Q: The target is a bacterial restriction endonuclease: MTRNRSSAKAAGTAFELLIANYLAQHIDDRIERRVKHGANDRGDIGGLRVLGNRWVIEAKDYGGRMLPATWVGEAAVEAANDDAIGGVVAIKRKGTRVPGQQFVLMTVDDFVALVTGDRP
The starting minibinder is: MTVEERARELLREYPSDLDKIMALGNNMGVEGAEFLVALARVLTEEDRAEYIRSGNLTEEDVEELVEAAQ

Here is the predicted structure of the unmutated complex.
């Protein structure tokens, strides 16, 4: 039990680092993994700005399993905690380690906000 | 070269840059979790403390990695 939980948490940390490093390299070197202490969770990865708006990024590694409604809801709460316009979820795919091949999950409203800079 | 041997090599080359180590370790053909656990096995207590002080890992991160590495 403890080893399975520790392995799952190690996978989460590794995936957060993988995604944060990739985004920093390709988008903006201010994007980084957040080291959290305290009550307010503001997402796993911060520093992303699109059209002047802050976005938070969650990173989930459940071995390819997905909980879409739960995860977009969590990302929205964390975006609110960070005063961000929205939040997205990076999802580890089973069978690929290539960072750019991992999924990004968002609602359609999030996608509109991302592209236009205004939440519908 | 084993995953642990690569992790030790990268730690010598980039001692304070966990992000760089993890990015390069991804080239070993193993999942990031496996590489990170291998790295945790080769970190000294001083390395772990430094990663906490530098903000690379939380105390919670280190506790979980140490347990996974056993």

A: All structures and binding effects here are computed predictions, not experimental findings.

Q: Would you expect alanine in place of Gly32 to help this binder engage the target?

A: Yes, it is predicted to help, and this mutant becomes the parent sequence. Both residues only graze target Ala14, and binder Asn26 loses a hydrogen bond to target Arg97, so contacts don't explain the gain. Alanine may steady helix 3, where it sits.

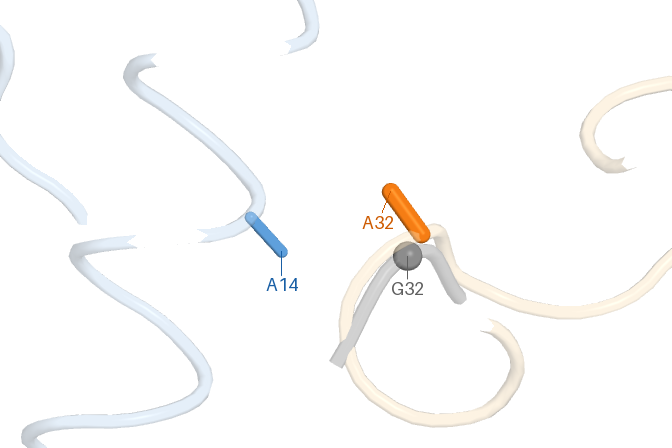
Alanine (orange) in place of Gly32 (gray), with target Ala14 (blue). Each close-up shows one of several predicted models, with close polar atoms joined by dashes; a bond that most other predictions lack is treated as absent in the text.

Q: How would tyrosine in place of Asp61 change the interaction?

A: It is predicted to weaken it greatly. Asp61, in helix 5, forms a salt bridge with target Arg33, which neutral tyrosine cannot replace. The mutant has no reliable pose and is dropped.

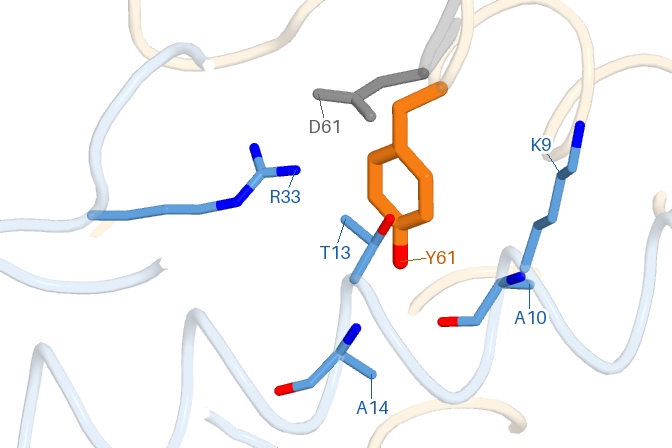
Tyrosine in place of Asp61, overlaid on the parent's pose, with target Lys9, Thr13 and Arg33.

Q: Would arginine in place of Asp19, with serine in place of Asn26, strengthen the binder's grip?

A: Yes, predicted binding strengthens, and both helix 2 edits are kept. Arginine retains aspartate's packing and backbone hydrogen bond with target Asn21, while serine loses the backbone hydrogen bond to target Arg97. This mutant alone cannot show which edit helps.

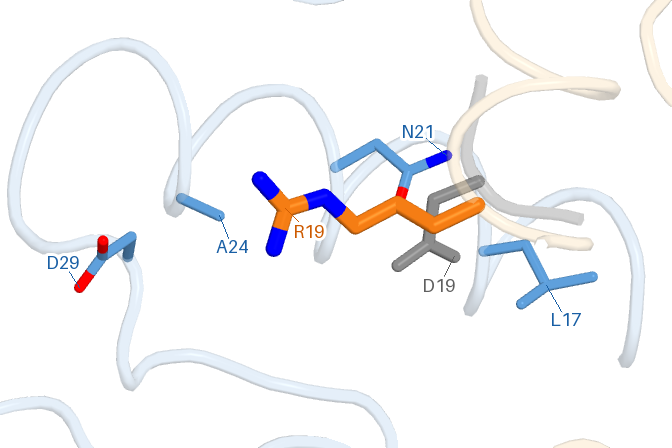
Arginine in place of Asp19, with target Leu17, Asn21, Ala24 and Asp29.

Q: With asparagine back in place of Ser26, does the mutant bind less well than the parent sequence?

A: No, about as well in the predictions, so serine stays. The backbone hydrogen bond to target Arg97 returns without clear benefit, which points to binder Arg19 as the source of the previous gain.

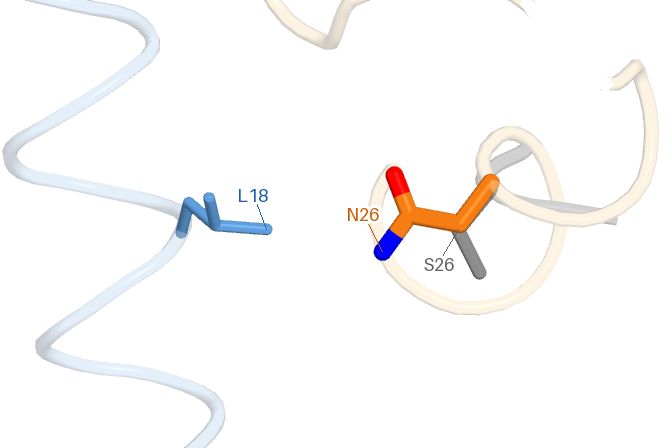
Asparagine in place of Ser26, with target Leu18.

Q: Would you expect aspartate in place of Leu57 to help?

A: No, it is expected to hinder engagement severely, and is discarded. This loop leucine only brushes target Thr13 and Arg33, yet the mutant cannot be placed with confidence. Leucine may support the binder's own fold.

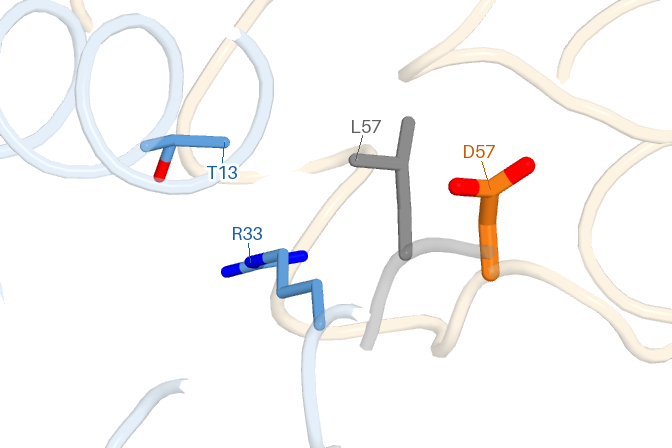
Aspartate in place of Leu57, overlaid on the parent's pose, with target Thr13 and Arg33.

Q: How would alanine in place of Met22, plus glutamate in place of Asp61, change the interaction?

A: They would sharply weaken predicted binding, leaving no dependable pose, so neither is kept. Met22, in helix 2, lightly touches target Leu17 and Asn21. Glutamate preserves the charge facing target Arg33 but may be too long. Either edit could be responsible.

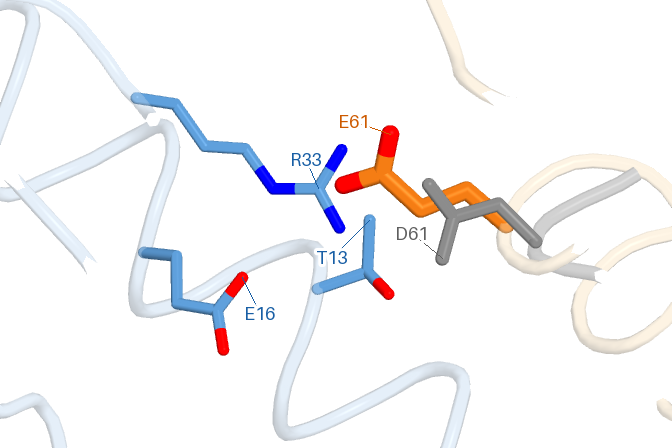
Glutamate in place of Asp61, overlaid on the parent's pose, with target Thr13, Glu16 and Arg33.

Q: Would glutamate in place of Leu57 strengthen the grip?

A: No, the modelled grip is far weaker and the pose uncertain, so leucine stays. Both acidic replacements fare badly despite the nearby target Arg33, suggesting that this position needs a hydrophobic side chain.

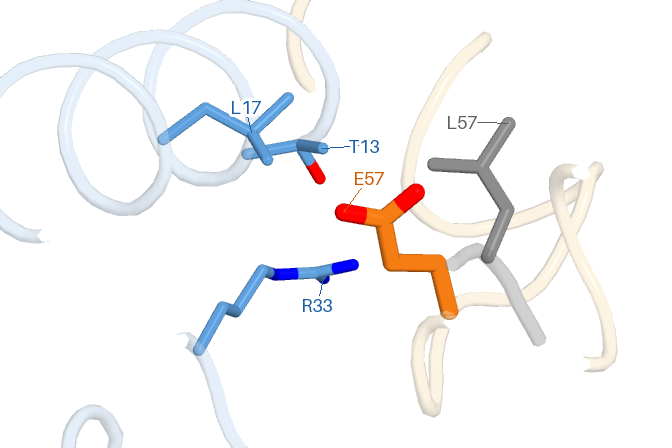
Glutamate in place of Leu57, overlaid on the parent's pose, with target Thr13, Leu17 and Arg33.

Q: Does the mutant with serine in place of Leu36 bind less well than the parent sequence?

A: Yes, far less well by prediction, and it is set aside. From helix 3, Leu36 rests against target Thr13, Ala14 and Leu17. Small, polar serine probably cannot cover that largely nonpolar patch, and no trustworthy pose emerges.

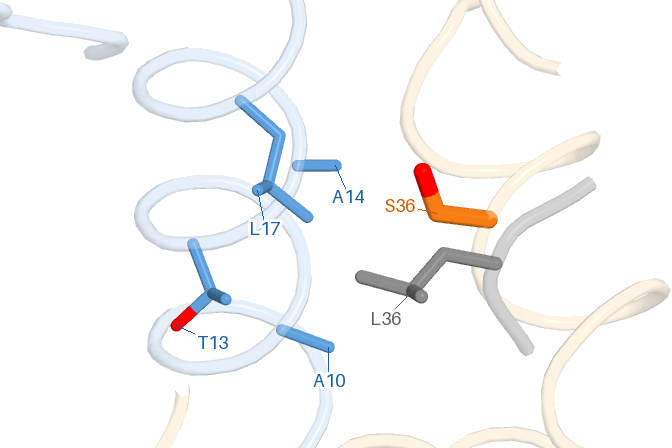
Serine in place of Leu36, with target Ala10, Thr13, Ala14 and Leu17.

Q: Would you expect tryptophan in place of Glu60 to help?

A: No, predicted engagement suffers badly, so glutamate remains. A salt bridge from helix 5 to target Lys9 gives way to packing against that lysine, and binder Asn56 loses its backbone hydrogen bond to target Arg33. Bulk seems a poor substitute for charge here.

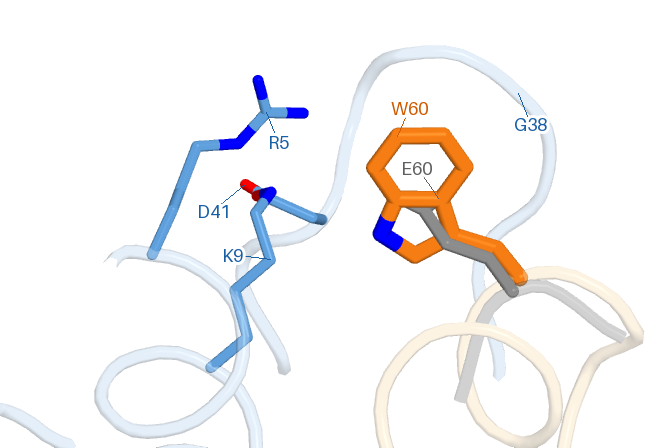
Tryptophan in place of Glu60, with target Arg5, Lys9, Gly38 and Asp41.

Q: How would asparagine in place of Arg19, with glycine in place of Ala32, change the interaction?

A: The computed interaction becomes much weaker, with no convincing pose, and both are rejected. In the parent sequence, Arg19 meets target Asn21, and Ala32 now nestles against target Ala14 and Leu18. Two apparently helpful residues go at once, so their shares of the loss are unknown.

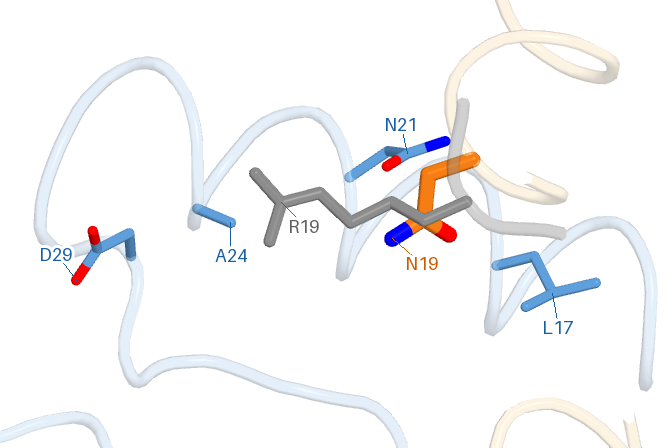
Asparagine in place of Arg19, with target Leu17, Asn21, Ala24 and Asp29.

Q: Would serine in place of Asn56 strengthen the grip?

A: Yes, modelled binding strengthens, and serine joins the parent sequence. This loop position trades a backbone hydrogen bond to target Arg33 for a faint contact, which leaves the improvement unexplained.

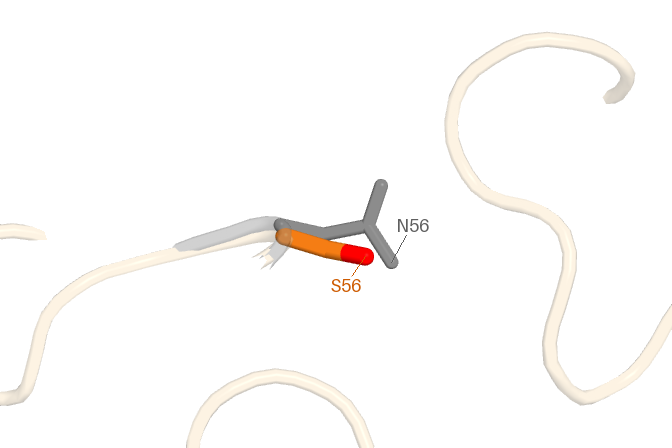
Serine in place of Asn56, with no target residue close enough to show.

Q: With isoleucine in place of Arg19 and tyrosine in place of Val37, does the mutant bind less well?

A: Yes, predicted binding is far poorer, with no reliable pose, and neither edit carries forward. Arg19 by now makes additional hydrogen bonds to target Asn21 and the backbone of target Ile31, which isoleucine's side chain cannot. Val37, in helix 3, skims target Ala10, where tyrosine might crowd. The two effects cannot be separated.

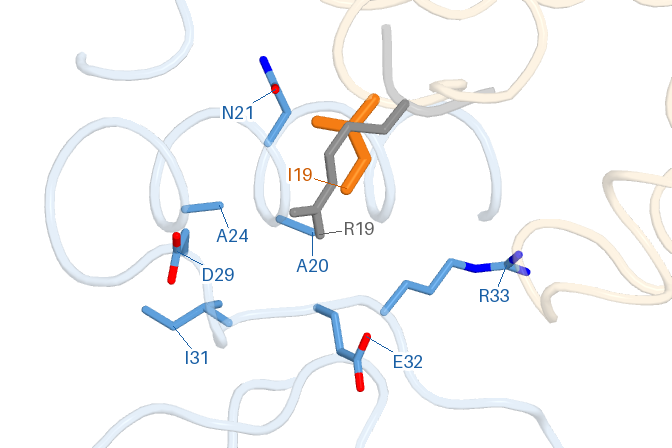
Isoleucine in place of Arg19, with target Asn21, Asp29, Ile31 and Glu32.

Q: Would you expect serine in place of Thr58 to help?

A: Yes, it is predicted to help, and it is kept. Threonine in this loop leans on target Val35, whereas serine, a methyl group smaller, hardly reaches it. The contacts offer no clear reason for the gain.

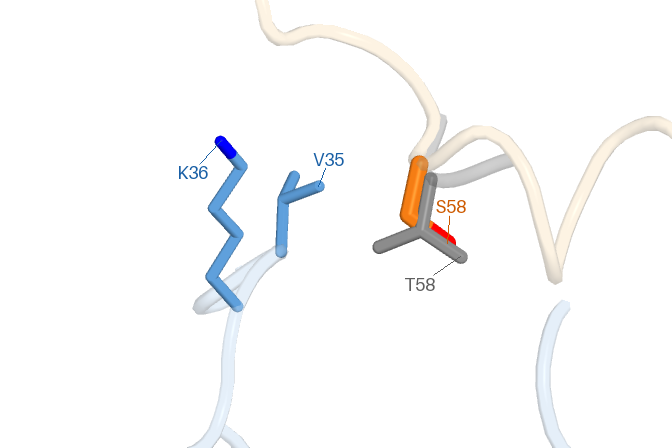
Serine in place of Thr58, with target Val35 and Lys36.

Q: How would methionine in place of Leu65 change the interaction?

A: Little change is predicted, so leucine stays. Leucine, in helix 5, sits against target Ala10, and methionine touches it more lightly. Either hydrophobic side chain seems acceptable.

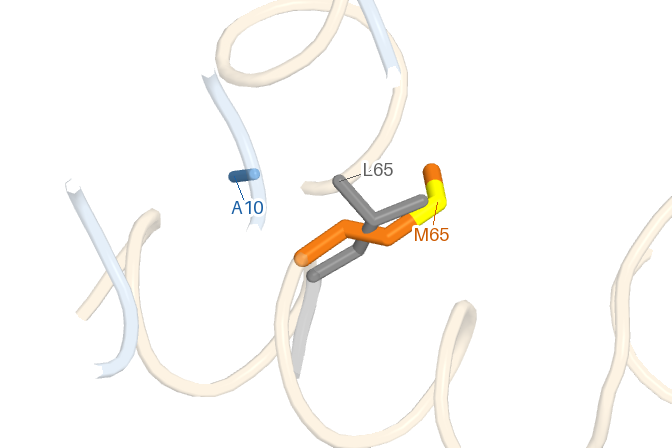
Methionine in place of Leu65, with target Ala10.

Q: Would glutamine in place of Gly29, with asparagine in place of Ala68, strengthen the grip?

A: No, the predicted grip weakens greatly, and both are dropped. Gly29, in a loop, grazes target Arg97, and Ala68, in helix 5, fits against target Ser6. Neither replacement holds a consistent contact, and binder Ala32 and Leu65 lose their packing against target Ala14 and Ala10, respectively. Either larger residue might displace the binder.

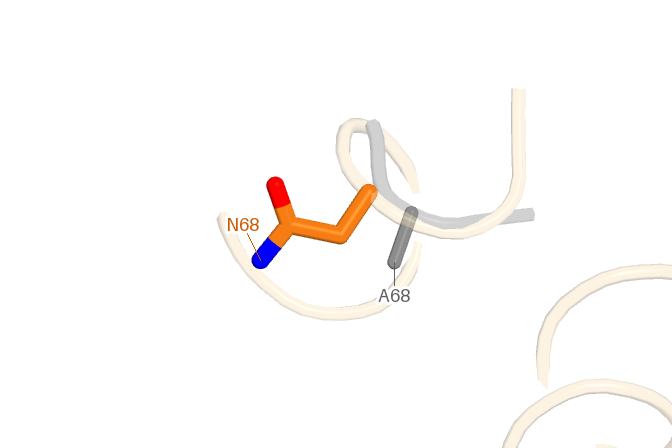
Asparagine in place of Ala68, with the parent overlaid on the new pose and no target residue close enough to show.

Q: Does the mutant with valine in place of Arg41 bind less well than the parent sequence?

A: Yes, it is predicted to bind less well, so arginine stays. Valine removes a positive charge near target Arg3 and makes no lasting contact. Easing that repulsion would not explain a loss; perhaps beta-branched valine suits helix 3 poorly.

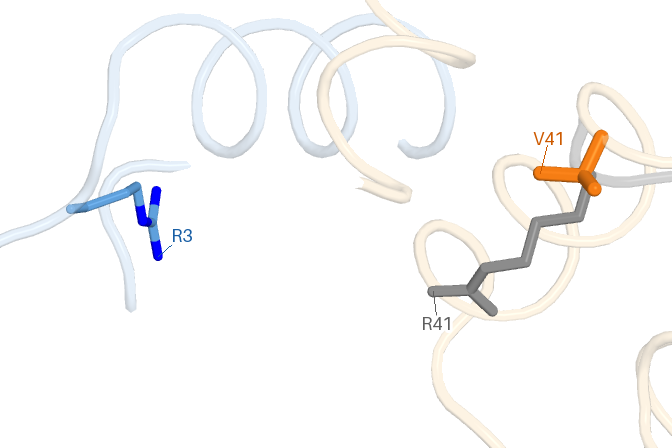
Valine in place of Arg41, with target Arg3.

Q: Which design comes out best overall?

A: The one carrying Arg19, Ser26, Ala32, Ser56 and Ser58, which has a confidently modelled interface and is predicted to bind far better than the start: MTVEERARELLREYPSDLRKIMALGSNMGVEAAEFLVALARVLTEEDRAEYIRSGSLSEEDVEELVEAAQ

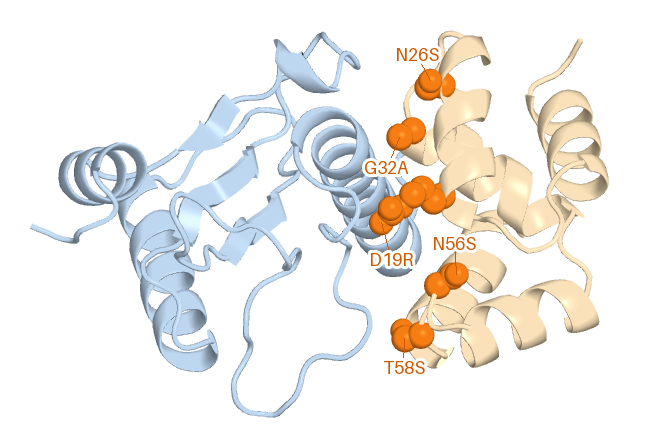
The final complex, with the target pale blue, the binder pale orange and side chains changed from the start as orange spheres.

Q: What does this target want from a binder?

A: The predictions favor nonpolar side chains along the target helix: binder Leu36 against target Thr13 and Ala14, Leu18 against target Leu17, leucine or methionine at 65 by target Ala10, and small alanines at 32, 33 and 68 against target Ala14, Ala11 and Ser6.

Around that patch, they favor acidic residues facing the target's positive charges, with binder Glu31, Asp61 and Glu64 pairing with target Lys92, Arg33 and Lys9. Binder Arg19 supplies hydrogen bonds to target Asn21 and Ile31, and serine is preferred at loop positions 56 and 58 despite making less contact.

They argue against acids at binder position 57, serine at 36, valine at 41, and aromatics in place of Glu60 or Asp61. Enlarging Gly29, Val37 or Ala68, or shrinking Met22, also looks risky, though that evidence comes only from paired edits.